# A minibinder against a Chloroflexota peptidyl-prolyl cis-trans isomerase

The target is a peptidyl-prolyl cis-trans isomerase from Chloroflexota.

Target sequence: MVIDPAKKYVATFHTDVGDFQVELFAAQAPQTVNNFVFLAREGFYNNTTFHRVIRDFMAQGGDPTGTGTGGPGYKFADERGALSLKHDRAGILSMANAGANTNGSQFFITFGPTPHLNGKHGVFGVVTSGMDVVQSIRERDPGRAREPGTGISSIEITEQ

Starting binder sequence: MTLPHNGVEVTVKVERIDEDDGKYAELKVHFHLRDLETGDVEDVDKVILERADADPDSIRREIRIIASALAEQFLAKLRRQ

All structures and binding outcomes here are computational predictions, not measurements.

## 1. Y24W, I48W and R51Q

In the starting binder, Y24 rests against target F57 and H116, I48 grazes target R52, and R51 lies against target I54. Once Y24W, I48W and R51Q are made, the predicted interaction is severely undermined.

The variant cannot be placed reliably on the target, so there are no new contacts to read and no way to apportion blame. The starting sequence remains the working design.

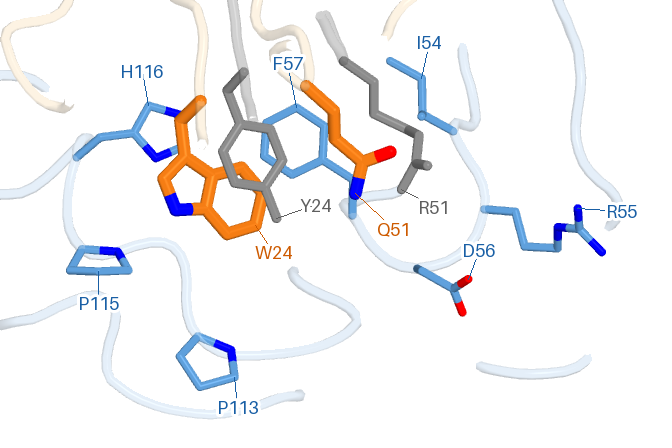
Y24W and R51Q near target I54, F57 and H116, with old side chains gray, new ones orange and target residues blue. Each close-up shows one of several predicted models, with close polar atoms joined by dashes; only those that persist from model to model count as bonds in the text.

## 2. P4I

Binder P4 sits in strand 1 and has no persistent contact with the target. Set against the working design, the P4I variant is predicted to bind better.

Isoleucine makes no lasting contact either, so the interface does not explain the gain. Replacing proline restores a backbone NH and may steady the strand. P4I is carried forward.

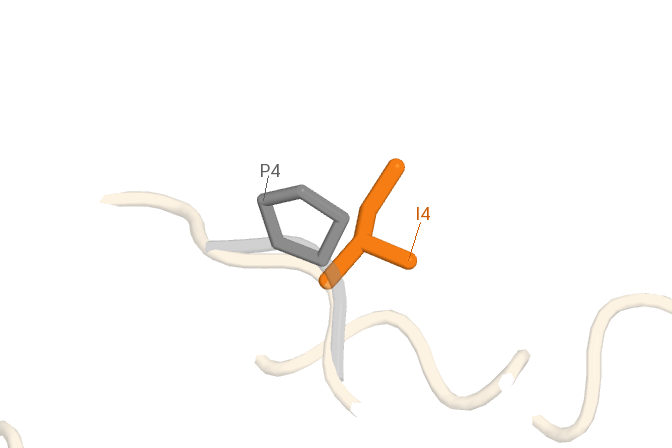
P4I, with no target residue close enough to be drawn.

## 3. E50D, E62R and L70S

Binder E50 in strand 4 and E62 in the helix both form salt bridges with target R52. E62 also touches target P142, while binder L70 meets target T69. What E50D, E62R and L70S do is sharply reduce predicted binding.

No dependable bound structure emerges. I suspect E62R, which puts a positive charge beside target R52, but its effect is not isolated. None of the three is kept.

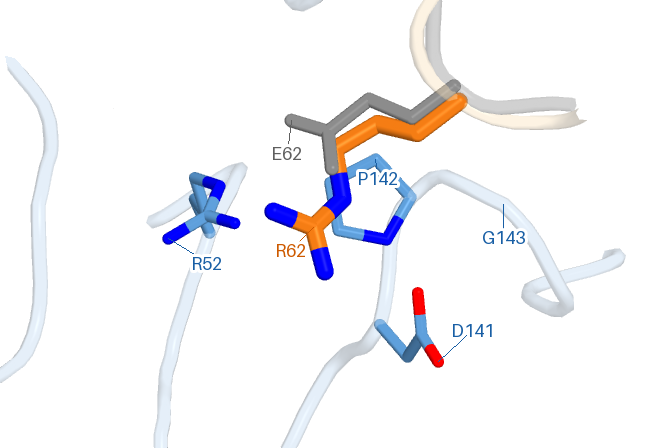
E62R laid onto the earlier design's pose, near target R52, D141 and P142.

## 4. L49Y, E50D and R61S

Binder L49, in strand 4, makes a backbone hydrogen bond to target R52 and nestles among target F57, L117 and H121. Binder E50 pairs with target R52, and helix residue R61 hydrogen-bonds to the backbone of target G143. Predicted binding after L49Y, E50D and R61S is weaker.

Y49 keeps leucine's contacts and adds a hydrogen bond to target H121, while D50 retains the salt bridge and touches target I54. S61 still meets target G143 but loses the hydrogen bond. That loss, or the bulk of tyrosine, may outweigh the additions. The working design is unchanged.

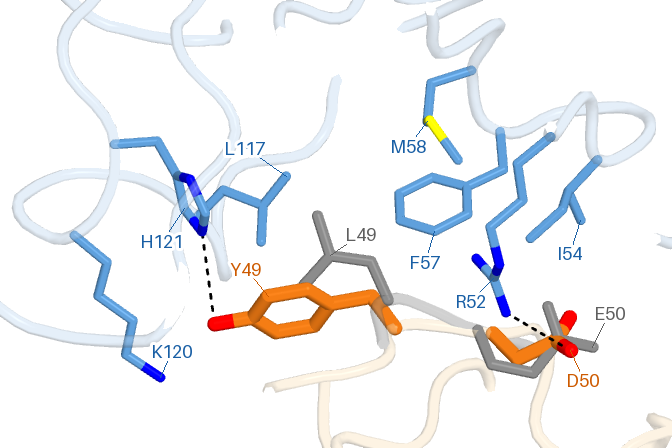
L49Y and E50D among target R52, I54, F57, L117 and H121.

## 5. T11V and L49P

Binder T11, in strand 2, has no regular target partner, whereas L49 occupies the patch formed by target F57, L117 and H121. The predicted change in binding for T11V with L49P is a large decrease.

P49 keeps the backbone hydrogen bond to target R52 and the contact with F57, but no longer reaches L117 or H121. Lost packing and proline's poor fit to a strand make it the likelier cause. Both substitutions are dropped.

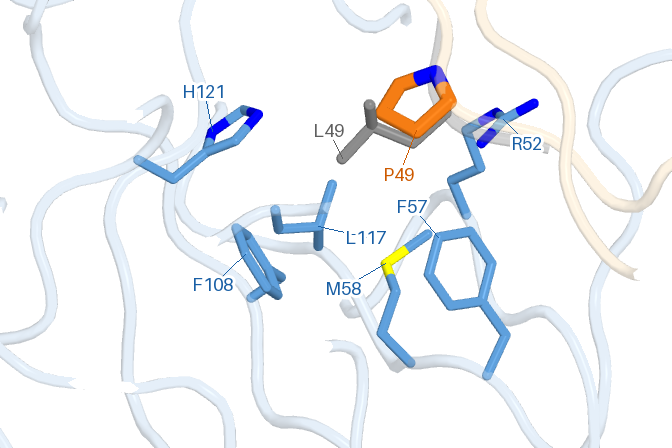
L49P facing target R52, F57, L117 and H121.

## 6. I48L and A76E

Binder I48, in strand 4, only brushes target R52, and A76 in the helix makes no sustained contact. Once I48L and A76E are made, the modelled interaction is strengthened.

L48 now packs against target R52, perhaps because branching farther from the backbone suits the arginine's aliphatic stem. E76 finds no stable partner, though it could help indirectly. Both join the working design.

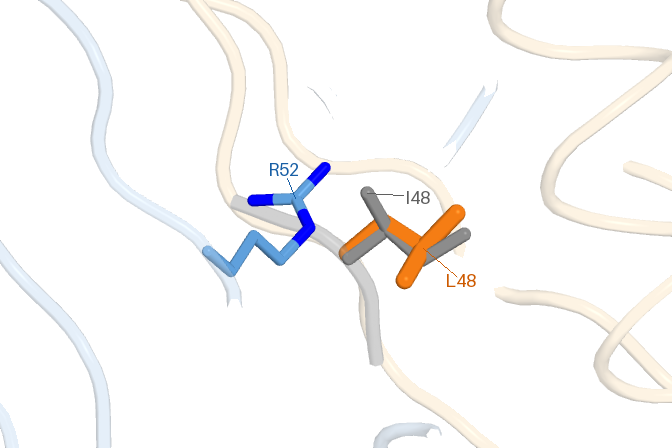
I48L beside target R52.

## 7. R51Q

In the working design, R51 of strand 4 lies across target I54 and F57, close to the like charge of target R55. Compared with that design, the R51Q variant has far inferior predicted binding.

Q51 keeps target F57 but loses I54, and the interface shifts. Binder E26 trades its salt bridge with target K120 for a hydrogen bond to H121. Binder Y24 leaves target F57, and binder R61 loses its hydrogen bond to target G143. New packing of binder K46 on target T69 and binder V47 on target N97 does not compensate. Arginine's long side chain probably helps seat the binder despite the nearby charge, and it stays.

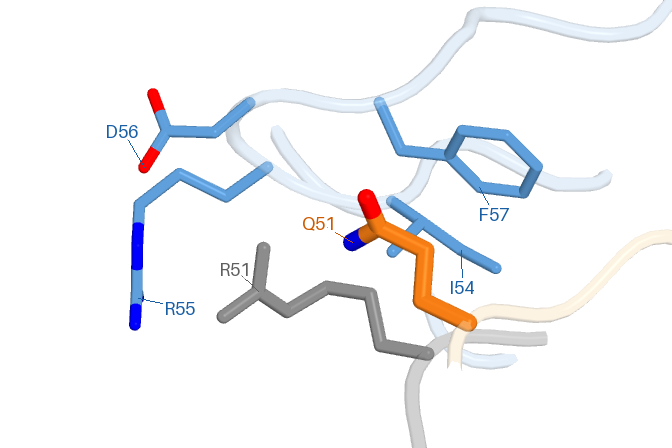
R51Q near target I54, R55 and F57.

## 8. K46R and L49Y

Binder K46, in strand 4, skims target G68, T69 and A98, while binder L49 sits against target F57, L117 and H121. Essentially, K46R and L49Y cut predicted binding by a wide margin.

R46 remains peripheral. Y49 keeps leucine's contacts and again hydrogen-bonds to target H121, but binder R51 loses its packing on target F57. Both designs with this tyrosine fare worse, suggesting that the ring crowds the site, although neither tests it alone. The working design stands.

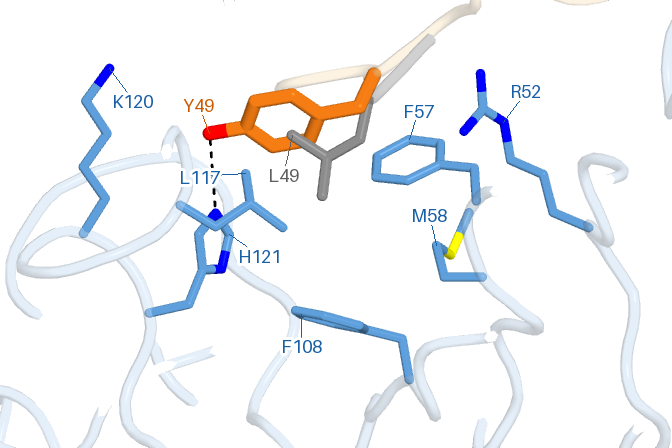
L49Y among target R52, F57, L117 and H121.

## 9. E19T, R64E and I66M

Binder loop residue E19 touches target H116 and forms a salt bridge with target K120. In the binder's helix, R64 has no consistent partner and I66 leans on target T69. Computed binding after E19T, R64E and I66M is stronger.

T19 keeps target H116 but gives up the salt bridge, and M66 stays on target T69. Binder K46 now packs against T69 and hydrogen-bonds to its backbone, while binder E62 adds packing on target R52. Flexible methionine may let these surfaces settle together, but the credit belongs to the set. All three are carried forward.

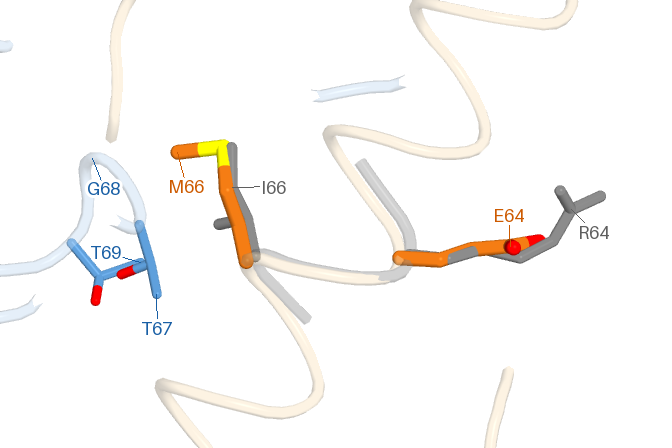
I66M and R64E, with target T67, G68 and T69.

## 10. L70D

L70, in the binder's helix, lies against target T69. For L70D, the predicted change in binding is a decrease.

Aspartate still touches T69, so the likely problem is chemical: a carboxylate is costly to shield from water and is a poor partner for threonine's methyl group. Leucine is retained.

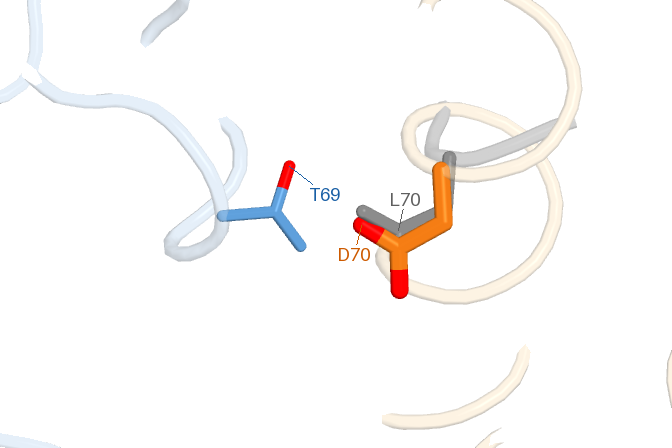
L70D beside target T69.

## 11. T19S and K46Q

Binder T19 contacts target H116, and binder K46 both packs against target T69 and bonds to its backbone. Once T19S and K46Q are made, the predicted interaction is about as strong as in the working design.

S19 keeps its contact, while Q46 loses the hydrogen bond and only grazes target G68, T69 and A98. The lysine's bond therefore seems to add little, unless serine offsets its loss. Neither substitution is adopted.

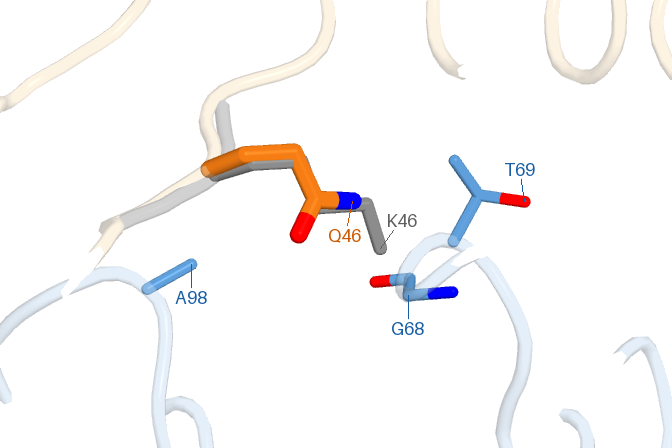
K46Q near target G68, T69 and A98.

## 12. D45K

Binder D45, in strand 4, makes only glancing contact with target A98. Set beside the working design, D45K is practically indistinguishable in predicted binding.

K45 is just as marginal, which probably explains why the charge reversal is tolerated. A salt bridge appears between binder D53 and target R55 without evident benefit. The working design keeps D45.

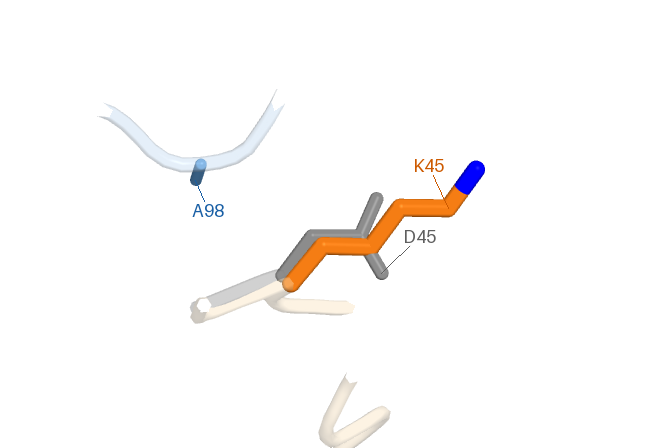
D45K beside target A98.

## 13. R61K, M66F and Q73K

Along the binder's helix, R61 hydrogen-bonds to the backbone of target G143, M66 rests on target T69, and Q73 hydrogen-bonds to that same threonine. What R61K, M66F and Q73K do is greatly reduce predicted binding.

K61 touches target G143 without the hydrogen bond, F66 covers target G68 and T69, and K73 bonds to the T69 backbone. Binder K46 leaves T69 for the backbone of target G68. The rigid ring may alter the fit to this loop, and the loss at binder position 61 echoes design 4, but the effects cannot be separated. All three are dropped.

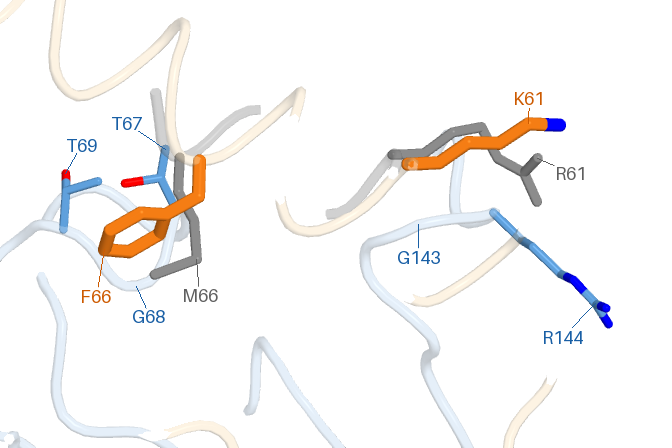
M66F and R61K, with target G68, T69, G143 and R144.

## 14. D45G, L48S and E62N

Binder D45 brushes target A98. Binder L48 and E62 both pack against target R52, with E62 also supplying a salt bridge. Predicted binding after D45G, L48S and E62N is much weaker.

G45 remains marginal, S48 scarcely reaches target R52, and N62 retains only its packing on target P142. Stripping both packing and charge pairing from R52 is the likely cause, though glycine may also loosen the binder's strand. The working design is unchanged.

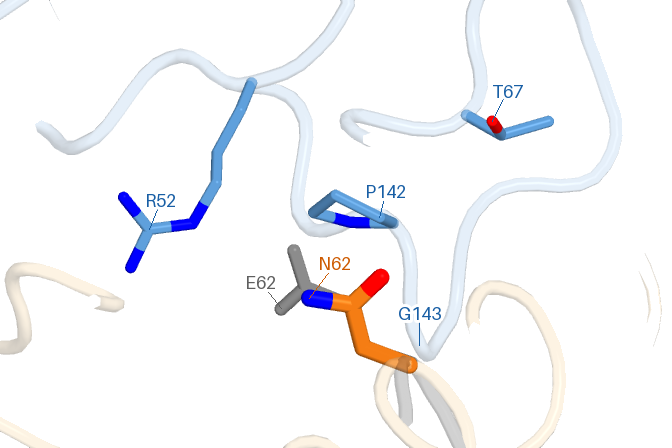
E62N near target R52, T67 and P142.

## 15. V47L

Binder V47, in strand 4, sits against target A98. The computed change in binding for V47L is essentially none.

Leucine makes the same contact and gains no new partner, so either aliphatic side chain appears sufficient for this small nonpolar surface. Valine stays.

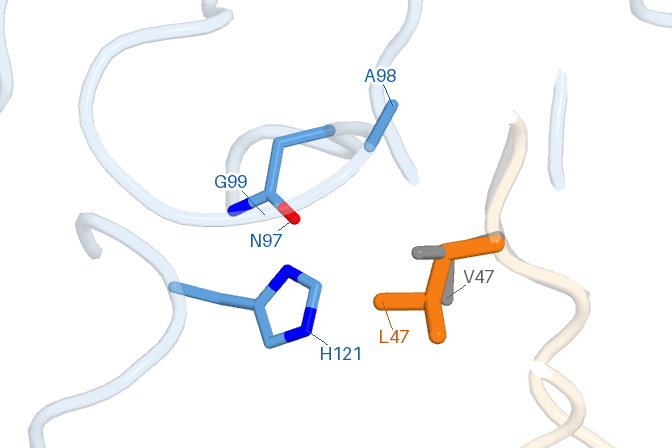
V47L near target N97, A98 and G99.

## 16. Y24R, L49P and R51Y

Binder Y24, L49 and R51 all meet target F57. On the target, the tyrosine also reaches H116, the leucine L117 and H121, and the arginine I54. Once Y24R, L49P and R51Y are made, the predicted interaction is badly undermined.

The complex is too uncertain for its contacts to be read. L49P is already suspect from design 5, and changing the other side chains around target F57 plausibly compounds the damage. None is carried forward.

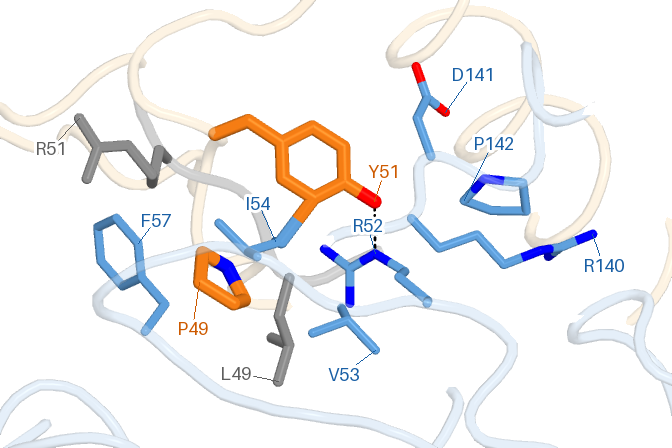
L49P and R51Y, with target R52, I54, F57 and P142.

## 17. L49Q

Binder L49 packs among target F57, L117 and H121, with its backbone bonded to target R52. Against the working design, the L49Q variant is predicted to bind about equally well.

Q49 preserves the backbone bond and the packing on target F57 and L117, and now hydrogen-bonds to H121. Elsewhere, binder D55 loses its salt bridge with target R144, and binder E62 its packing on target R52. Glutamine is close to leucine in size, so fit may matter more here than strict hydrophobicity. The working design keeps leucine.

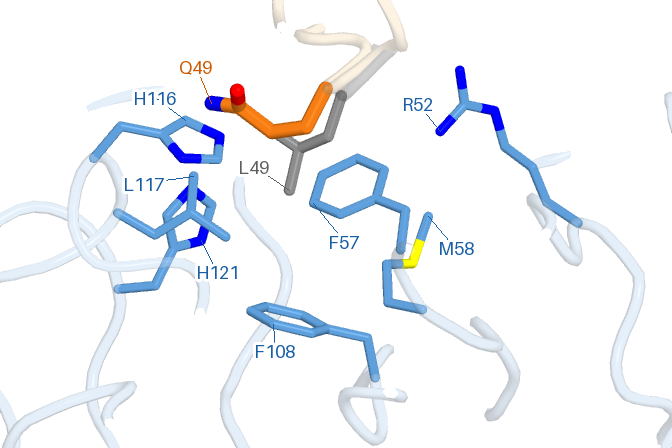
L49Q among target R52, F57, L117 and H121.

## 18. Y24W, S58H and A69Y

Binder Y24, in strand 3, contacts target F57 and H116. In the binder's helix, S58 hydrogen-bonds to target D141 and touches target R144, while A69 meets target T67. Modelled binding after Y24W, S58H and A69Y is weaker.

The larger side chains keep these contacts, and H58 adds packing on target D141. However, target R144 loses its salt bridge with binder D55 and no longer lies near binder R61. Histidine may displace that target arginine, though either other ring could contribute. These substitutions are not kept.

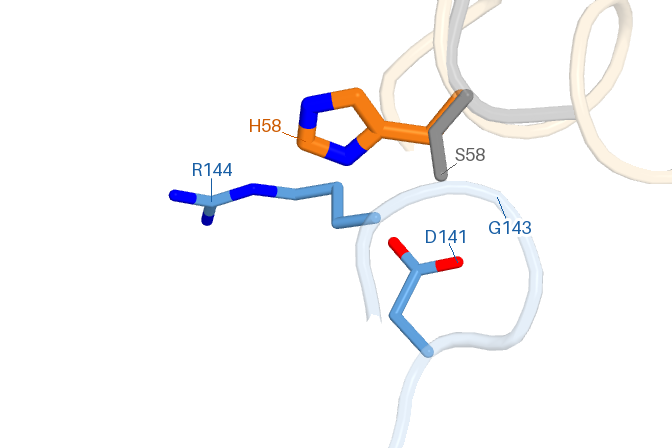
S58H near target D141, G143 and R144.

## The best design and what the target wants

The best overall is design 9, which carries P4I, E19T, I48L, R64E, I66M and A76E. It is predicted to bind far better than the start, with a confidently modelled interface.

Final binder sequence: MTLIHNGVEVTVKVERIDTDDGKYAELKVHFHLRDLETGDVEDVDKVLLERADADPDSIRREIEIMASALAEQFLEKLRRQ

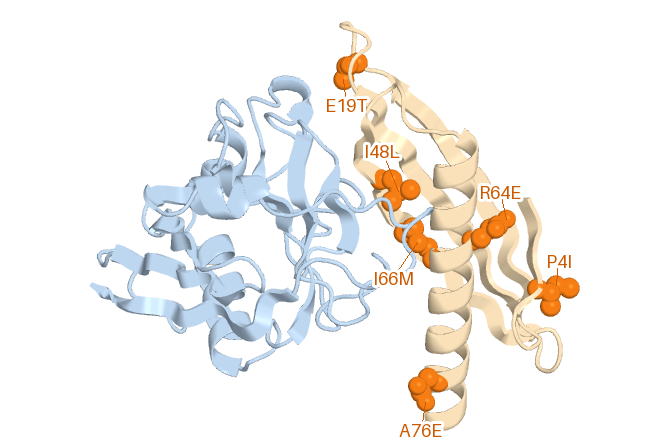
The final complex, with the target pale blue, the binder pale orange and side chains that differ from the start as orange spheres.

The predictions favor a binder that surrounds target R52, with a backbone hydrogen bond from position 49, leucine packing from 48, and acidic side chains at 50 and 62. Designs that remove the acid at 62 fare far worse, although each carries other substitutions.

Around target I54, F57 and L117, they favor arginine at binder position 51, where glutamine alone causes a large predicted loss, and a medium-sized side chain at 49. Leucine or glutamine serves there, whereas proline and tyrosine appear only in poorer designs. Binder Y24 completes this patch, though it is never changed alone.

On the binder's helix, the preferred arrangement sets nonpolar I65, M66, A69 and L70 against target T67 and T69, with Q73 adding a hydrogen bond, and avoids aspartate at 70. Binder D55, a small S58 and R61 engage the target loop from D141 to R144. Designs that add aromatic bulk to the helix or shorten R61 are disfavored, at least in the combinations tried.

Binder positions 19, 45, 46 and 47 allow some variation. Away from the interface, the predictions prefer isoleucine to proline at binder position 4, which suggests that the binder's own fold matters alongside its contacts.